The target is a CPXCG motif-containing cysteine-rich protein from Planctomycetia, or possibly one domain of it. Its site consists mostly of loops, where acidic and hydrophobic side chains lie close together.

Target sequence: MGDEKTFDTDGMYVCDHCGEEIVIPLDPMAGSHQDYVEDCPVCCHPSVIHVDWDDETARVWAESEQDRY

The starting design is a helical minibinder of 87 residues: HHRLQRILAEIRRNIRRMVRILMGAKSLSKSEFIELMRLHSEAALLQREFERAAAKEKYVSAEIRRKGHRTRYLIDLAWKRIIKLAN

Co-folded model of the target and the binder:
């Protein structure tokens, strides 16, 4: 059933550089696994943002581009 | 709020069907496009009905209002995605 659940529309990540909590709008239609680069609106450092959808729930996290080693 | 919740449930079913077609899609077949247009049209009509019915209520709970904003957001996103994939 699960008739009361609908897709998450907002997610939150913590900027790896400045530590701020950043709320972002989510788009479940962009794919079940998404990653893209966005500058933190507070400190302007680029983050790689990851969104993984499990059914109607999104996991959101970020990492610095420099942590790609 | 039985009526409002029933309308929301029907909208959510249409949204689920649209997301299943649209999630990760790079293109749409003719039949997918026709189905999405039908689902979106139905969801948009239901959303207007929900908003009219909610406006006539003296009190609408914050939970029901949040659900109505979420469905409106998702219907608008689906439209943008349909148009993008149609071009």
């Amino acid at each position: 059933m699960g008739d009361e659940k609908t897709f998450d529309t907002d997610g939150m990540y913590v900027c790896d550089h400045c530590g701020e909590e950043i709320v972002i709008p989510l788009d479940p239609m962009a794919g079940s696994h998404q990653d893209y680069v966005e500058d933190c609106p507070v400190c302007c450092h680029p983050s790689v943002i990851h969104v993984d959808w499990d059914d109607e729930t999104a996991r959101v996290w970020a990492e610095s581009e420099q942590d790609r080693y | 709020h039985h009526r409002l919740q029933r309308i929301l449930a029907e909208i959510r079913r249409n949204i689920r069907r649209m997301v299943r077609i649209l999630m990760g899609a790079k293109s749409l077949s003719k039949s997918e496009f026709i189905e999405l247009m039908r689902l979106h049209s139905e969801a948009a009509l239901l959303q207007r009905e929900f908003e009219r019915a909610a406006a006539k209520e003296k009190y609408v709970s914050a939970e029901i209002r949040r659900k109505g904003h979420r469905t409106r957001y998702l219907i608008d996103l689906a439209w943008k995605r349909i148009i993008k994939l149609a071009n």

Binder helices 1 and 3 face the target stretches D3 to T9 and L26 to S32, and helix 1 also reaches target E56. Nothing here has been measured: every structure and every effect on binding is a model's prediction.

## Round 1: L22->I

Binder L22, in helix 1, rests against target M29. The bottom line on L22->I is that predicted binding is essentially unaffected. The variant has no reliable pose, so its contacts are unknown, although isoleucine does preserve the size and hydrophobicity of leucine. The starting design remains the running best.

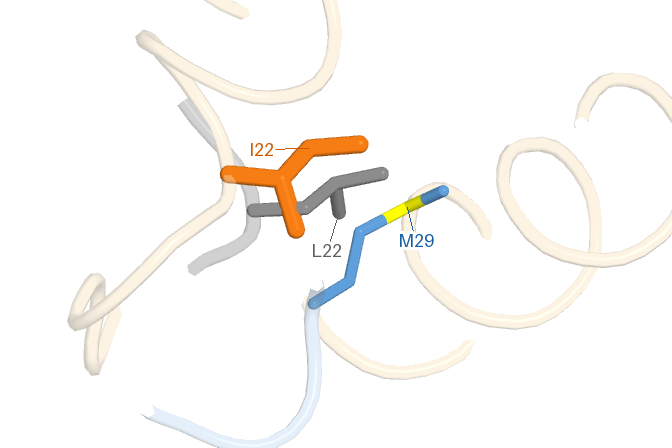
L22->I beside target M29, with the old side chain in gray, the new one in orange and the target in blue. Throughout, dashed lines are the polar contacts of just the one model drawn; the description keeps to bonds found in a majority of the models.

## Round 2: L74->Q

Binder L74, in helix 3, lies against target F7, T9 and P28. With L74->Q in place, the binder is predicted to underperform the running best. The model cannot place the variant with confidence, but a polar amide is plausibly a poor match for this largely nonpolar patch. Leucine stays.

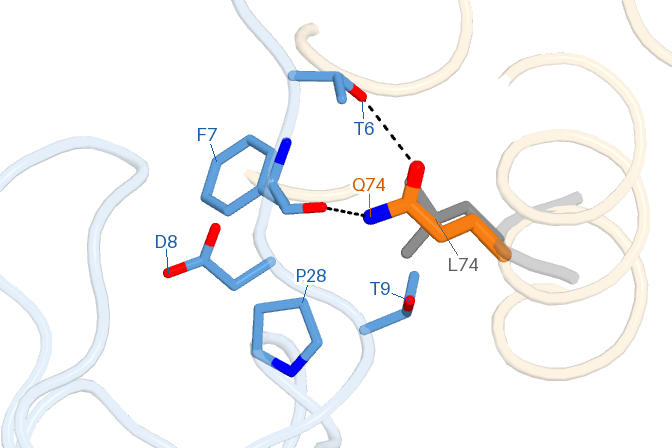
L74->Q among target T6, F7, D8, T9 and P28.

## Round 3: M23->R

Binder M23, at the end of helix 1, touches target P28, G31 and S32. The M23->R change is expected to leave the binder better able to bind the target, and it is carried forward.

Arginine still lies against target G31 and S32, reaches W53, and hydrogen bonds to the backbone of P28 and D55. The likely advantage is that its long stem packs much as methionine does, while its guanidinium tip donates hydrogen bonds that methionine cannot.

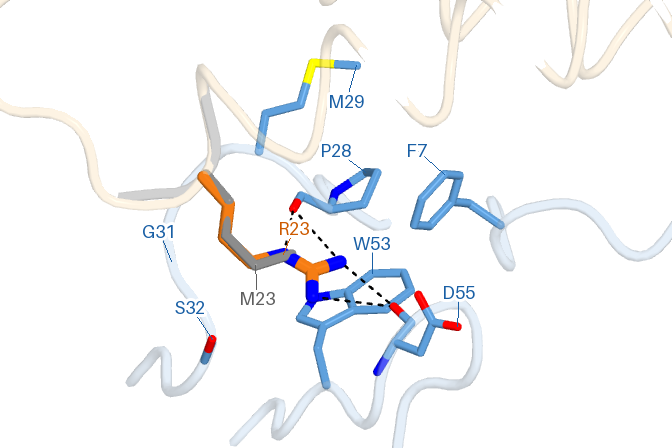
M23->R with target P28, G31, S32, W53, D55 and their neighbours.

## Round 4: L74->I

In the running best, binder L74 contacts target F7, T9, P28 and M29. Against that design, L74->I likely loses on predicted binding and is set aside. No dependable pose emerges. Since the two residues are isomers, the loss suggests that shape matters here as well as hydrophobicity, or that branching near the backbone suits the helix less well.

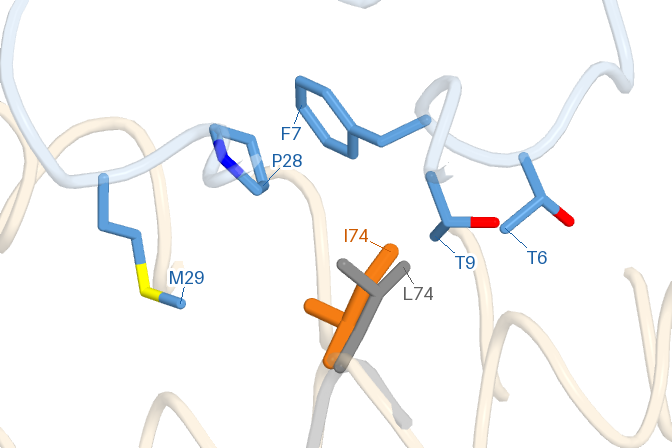
L74->I among target T6, F7, T9, P28 and M29.

## Round 5: R16->F

Binder R16, in helix 1, leans on target F7 and forms a salt bridge with target E56. Carrying R16->F, the binder falls short of the running best in modelled binding. Phenylalanine keeps the F7 contact but cannot pair with the acid, which probably accounts for the loss. Arginine is retained.

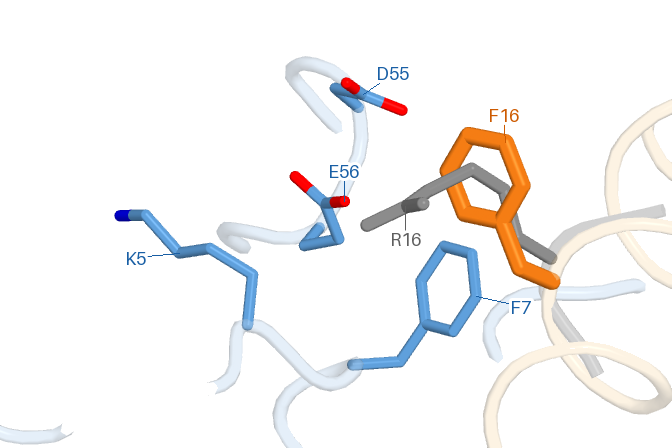
R16->F near target K5, F7, D55 and E56.

## Round 6: R81->S

Binder R81, in helix 3, makes a salt bridge with target D27 and lies over M29 and A30. For R81->S, the prediction comes down to little difference in binding, and the running best stands.

Serine only grazes target M29. Elsewhere, binder G24 and A78 lose their contacts with M29, and binder R12 leaves target E4. The contacts do not explain why these losses cost so little.

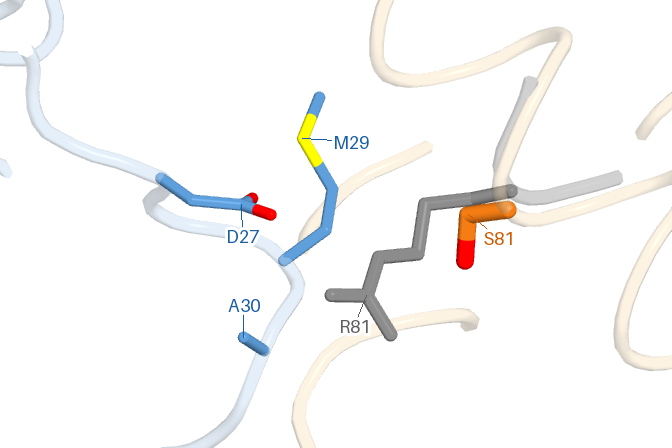
R81->S beside target D27, M29 and A30.

## Round 7: L22->F

Binder L22 has target M29 as its partner. With L22->F in place, the binder appears to match the running best in computed binding. The ring also meets M29, and binder V19 gains a contact with target P28. Taken with the isoleucine result, this suggests that the position accepts hydrophobic side chains of several shapes. Leucine is kept.

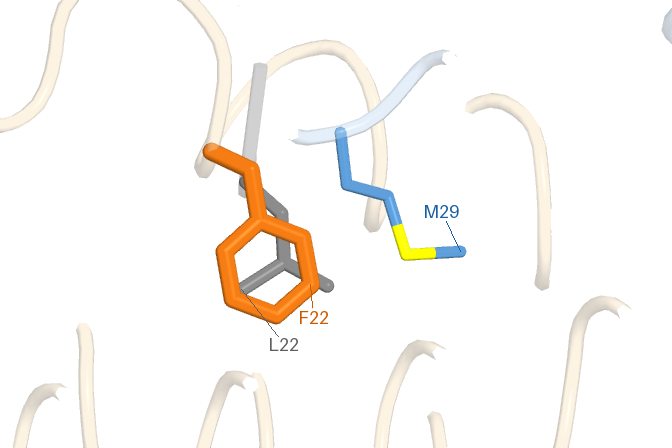
L22->F beside target M29.

## Round 8: R12->N

Binder R12, in helix 1, runs alongside target E4 and T6. The R12->N variant is predicted to be about as able to bind the target as the running best, and is not adopted. Asparagine hydrogen bonds to target T6. That bond may offset the lost packing, or the position may simply contribute little.

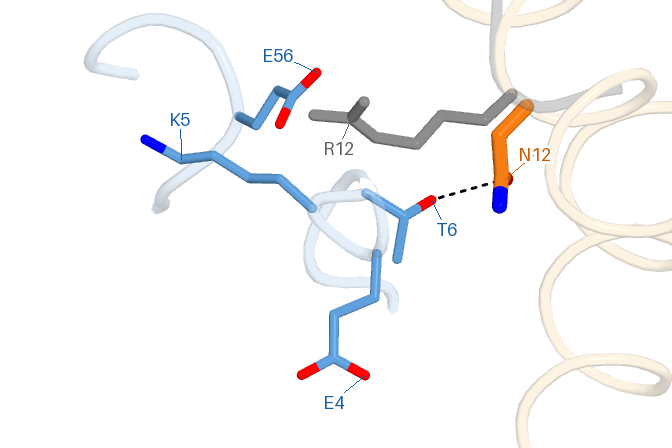
R12->N near target E4, K5, T6 and E56.

## Round 9: G24->N

Binder G24, in the loop after helix 1, shares a main-chain hydrogen bond with target M29. Against the running best, G24->N likely wins on modelled binding, and it joins M23->R in the design.

Asparagine hydrogen bonds to both the backbone and the side chain of target S32, and binder R23 gains a main-chain bond with target G31. Binder R81 gives up its salt bridge with target D27 and its contact with A30, bonding instead to the M29 backbone. The gain plausibly comes from closer polar pairing along target G31 and S32.

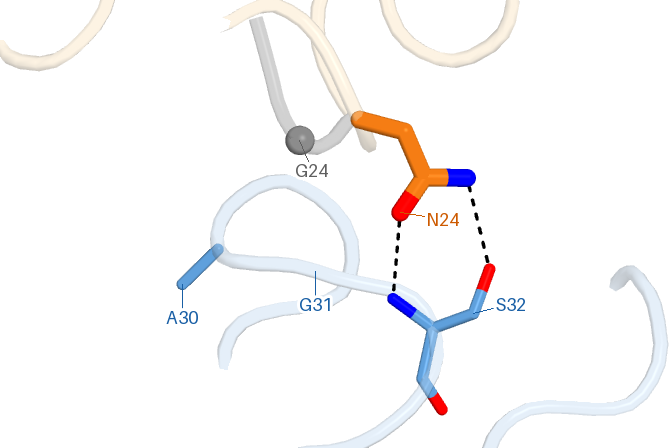
G24->N beside target A30, G31 and S32.

## Round 10: R23->Y

Binder R23 now bonds to the target backbone at P28, G31 and D55, and rests against G31, S32 and W53. The binder carrying R23->Y falls far below the running best in predicted binding, so arginine stays. No pose can be trusted for this variant. A rigid ring with one hydroxyl presumably cannot reproduce the bonds of a flexible side chain with several donors.

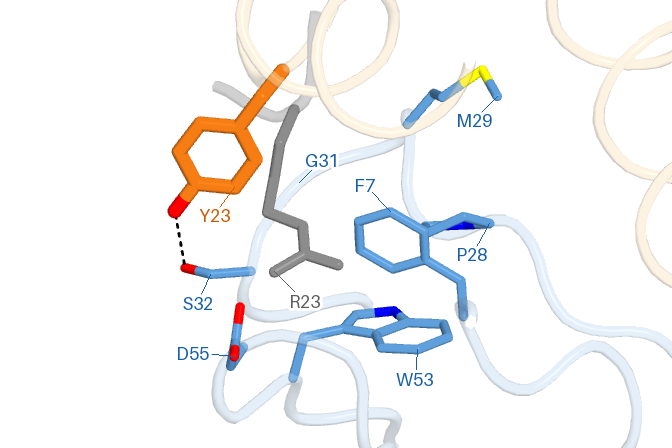
R23->Y with target P28, G31, S32, W53, D55 and their neighbours.

## Round 11: S41->R

Binder S41, in helix 2, has no lasting contact with the target. The net result of S41->R is no appreciable change in expected binding. Arginine finds no steady partner either, which suggests that positive charge away from the interface does little, even against an acidic target. Serine remains.

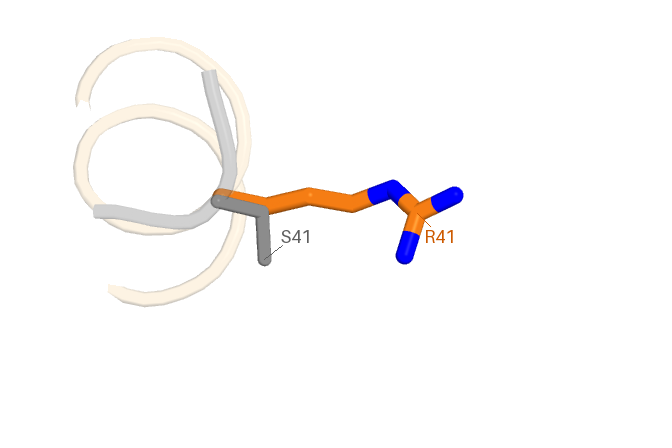
S41->R, with no target residue close enough to be drawn.

## Round 12: R16->I

Binder R16 touches target F7, pairs with E56 and, in the running best, hydrogen bonds to the K5 backbone. With R16->I in place, the binder is computed to bind less well, and the change is dropped. Isoleucine retains only the F7 contact. An aromatic and an aliphatic replacement thus fare alike, pointing to the polar interactions of arginine as the missing contribution.

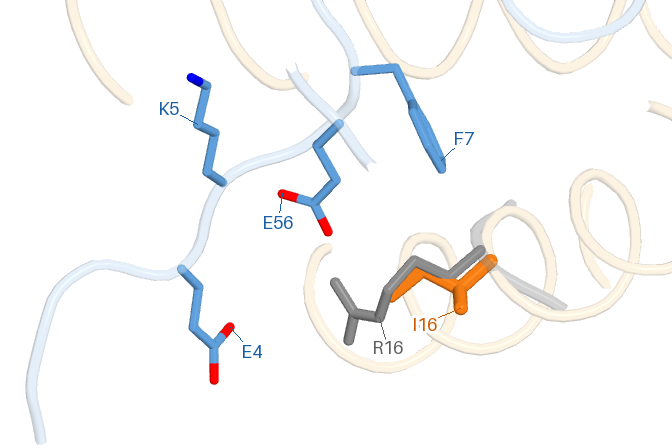
R16->I near target E4, K5, F7 and E56.

## Round 13: L74->A

Binder L74 sits among target F7, T9, P28 and M29. The L74->A change is predicted to leave the binder far less able to bind the target, and leucine is again retained. The variant's placement is uncertain, but a lone methyl group probably leaves much of this patch uncovered. With the glutamine and isoleucine results, this implies a need for nonpolar bulk of a particular shape.

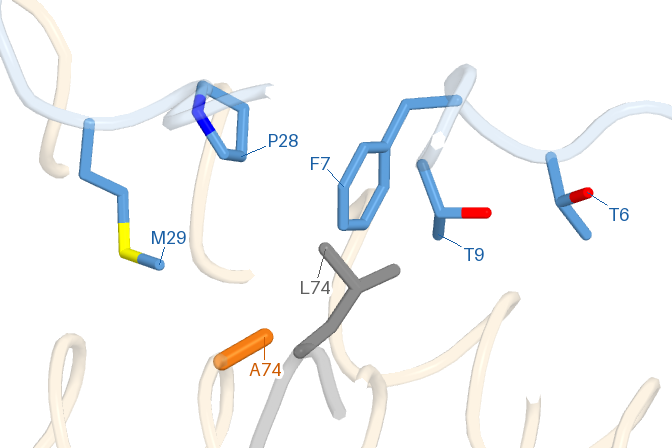
L74->A among target T6, F7, T9, P28 and M29.

## Round 14: R81->H

In the running best, binder R81 makes only a hydrogen bond to the backbone of target M29. Against that design, R81->H likely comes out ahead on predicted binding, and it becomes the running best.

Histidine hydrogen bonds to target D27 and settles against D27, M29 and A30. Its compact polar ring seems to recover contacts that arginine gives up once binder N24 is present.

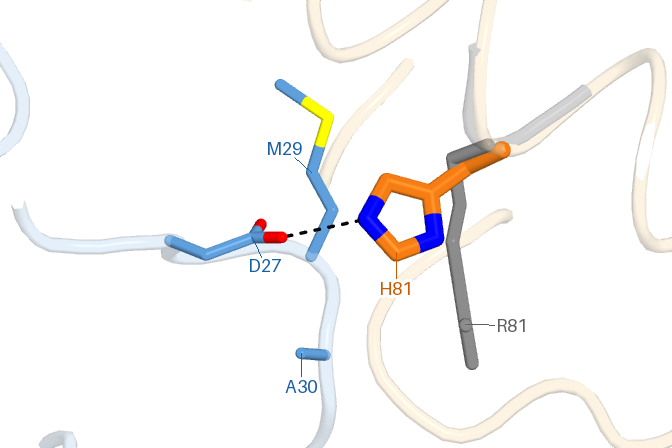
R81->H beside target D27, M29 and A30.

## Round 15: V19->N

Binder V19, in helix 1, contacts target F7 and M29. Carrying V19->N, the binder trails the running best by a wide margin in computed binding, and valine stays. The model settles on no convincing pose. A likely cause is the cost of stripping water from an amide between hydrophobic side chains that offer it little hydrogen bonding in return.

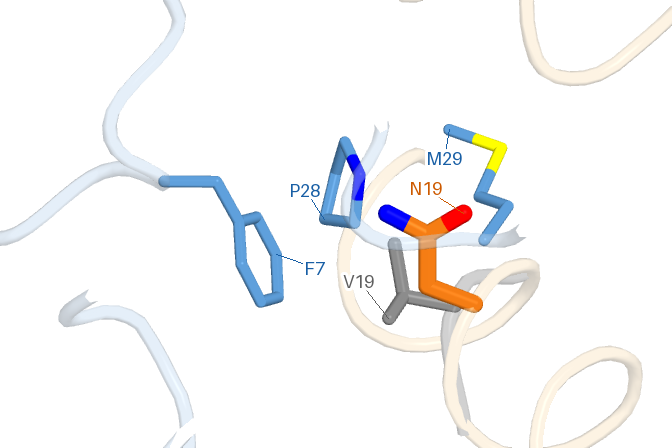
V19->N laid onto the earlier design's pose, with target F7, P28 and M29.

## Round 16: T71->N

Binder T71 lies in helix 3 but makes no persistent contact with the target. On balance, T71->N leaves predicted binding about the same, and it is not carried forward.

Asparagine has no regular partner either. Elsewhere, binder R12 gains a hydrogen bond to the backbone of target K5 and a salt bridge with target E56, while binder R16 pairs with target D55. Why these additions bring no benefit is unclear.

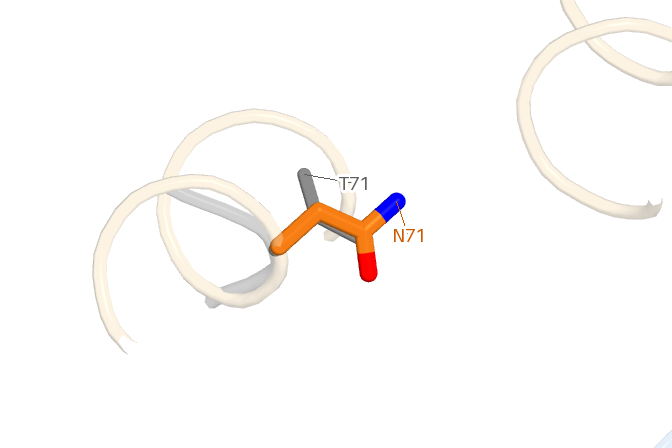
T71->N, with no target residue near enough to appear.

## What the target wants

The best design overall carries M23->R/G24->N/R81->H. It is predicted to bind far better than the starting design, and its interface is modelled with confidence.

Final sequence: HHRLQRILAEIRRNIRRMVRILRNAKSLSKSEFIELMRLHSEAALLQREFERAAAKEKYVSAEIRRKGHRTRYLIDLAWKHIIKLAN

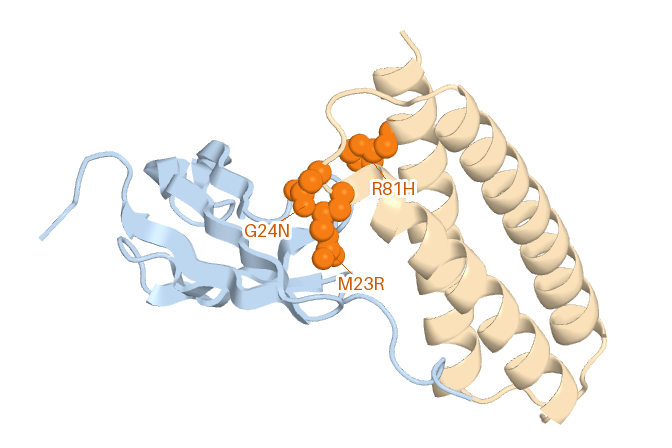
The whole final complex, with the target in pale blue, the binder in pale orange and the side chains of M23->R/G24->N/R81->H as orange spheres.

The predictions favor a hydrophobic centre, with binder V19 against target F7 and M29, and binder L74 against target T9, P28 and M29. Binder I15, R70, Y73, L77 and A78 also line the interface, although their preferences are untested.

Around that centre, they favor polar side chains that reach specific partners. These are arginine at binder position 16 for target E56 and the K5 backbone, arginine at 23 for the target backbone at P28 and D55, asparagine at 24 for target S32, and histidine at 81 for target D27. Binder position 22 accepts several hydrophobic residues, and the changes tried at 12, 41 and 71 make little difference.

The changes to avoid are those predicted to weaken binding: a polar amide at binder position 19 or 74, a smaller or differently branched side chain at 74, a hydrophobic replacement for R16, and tyrosine in place of R23.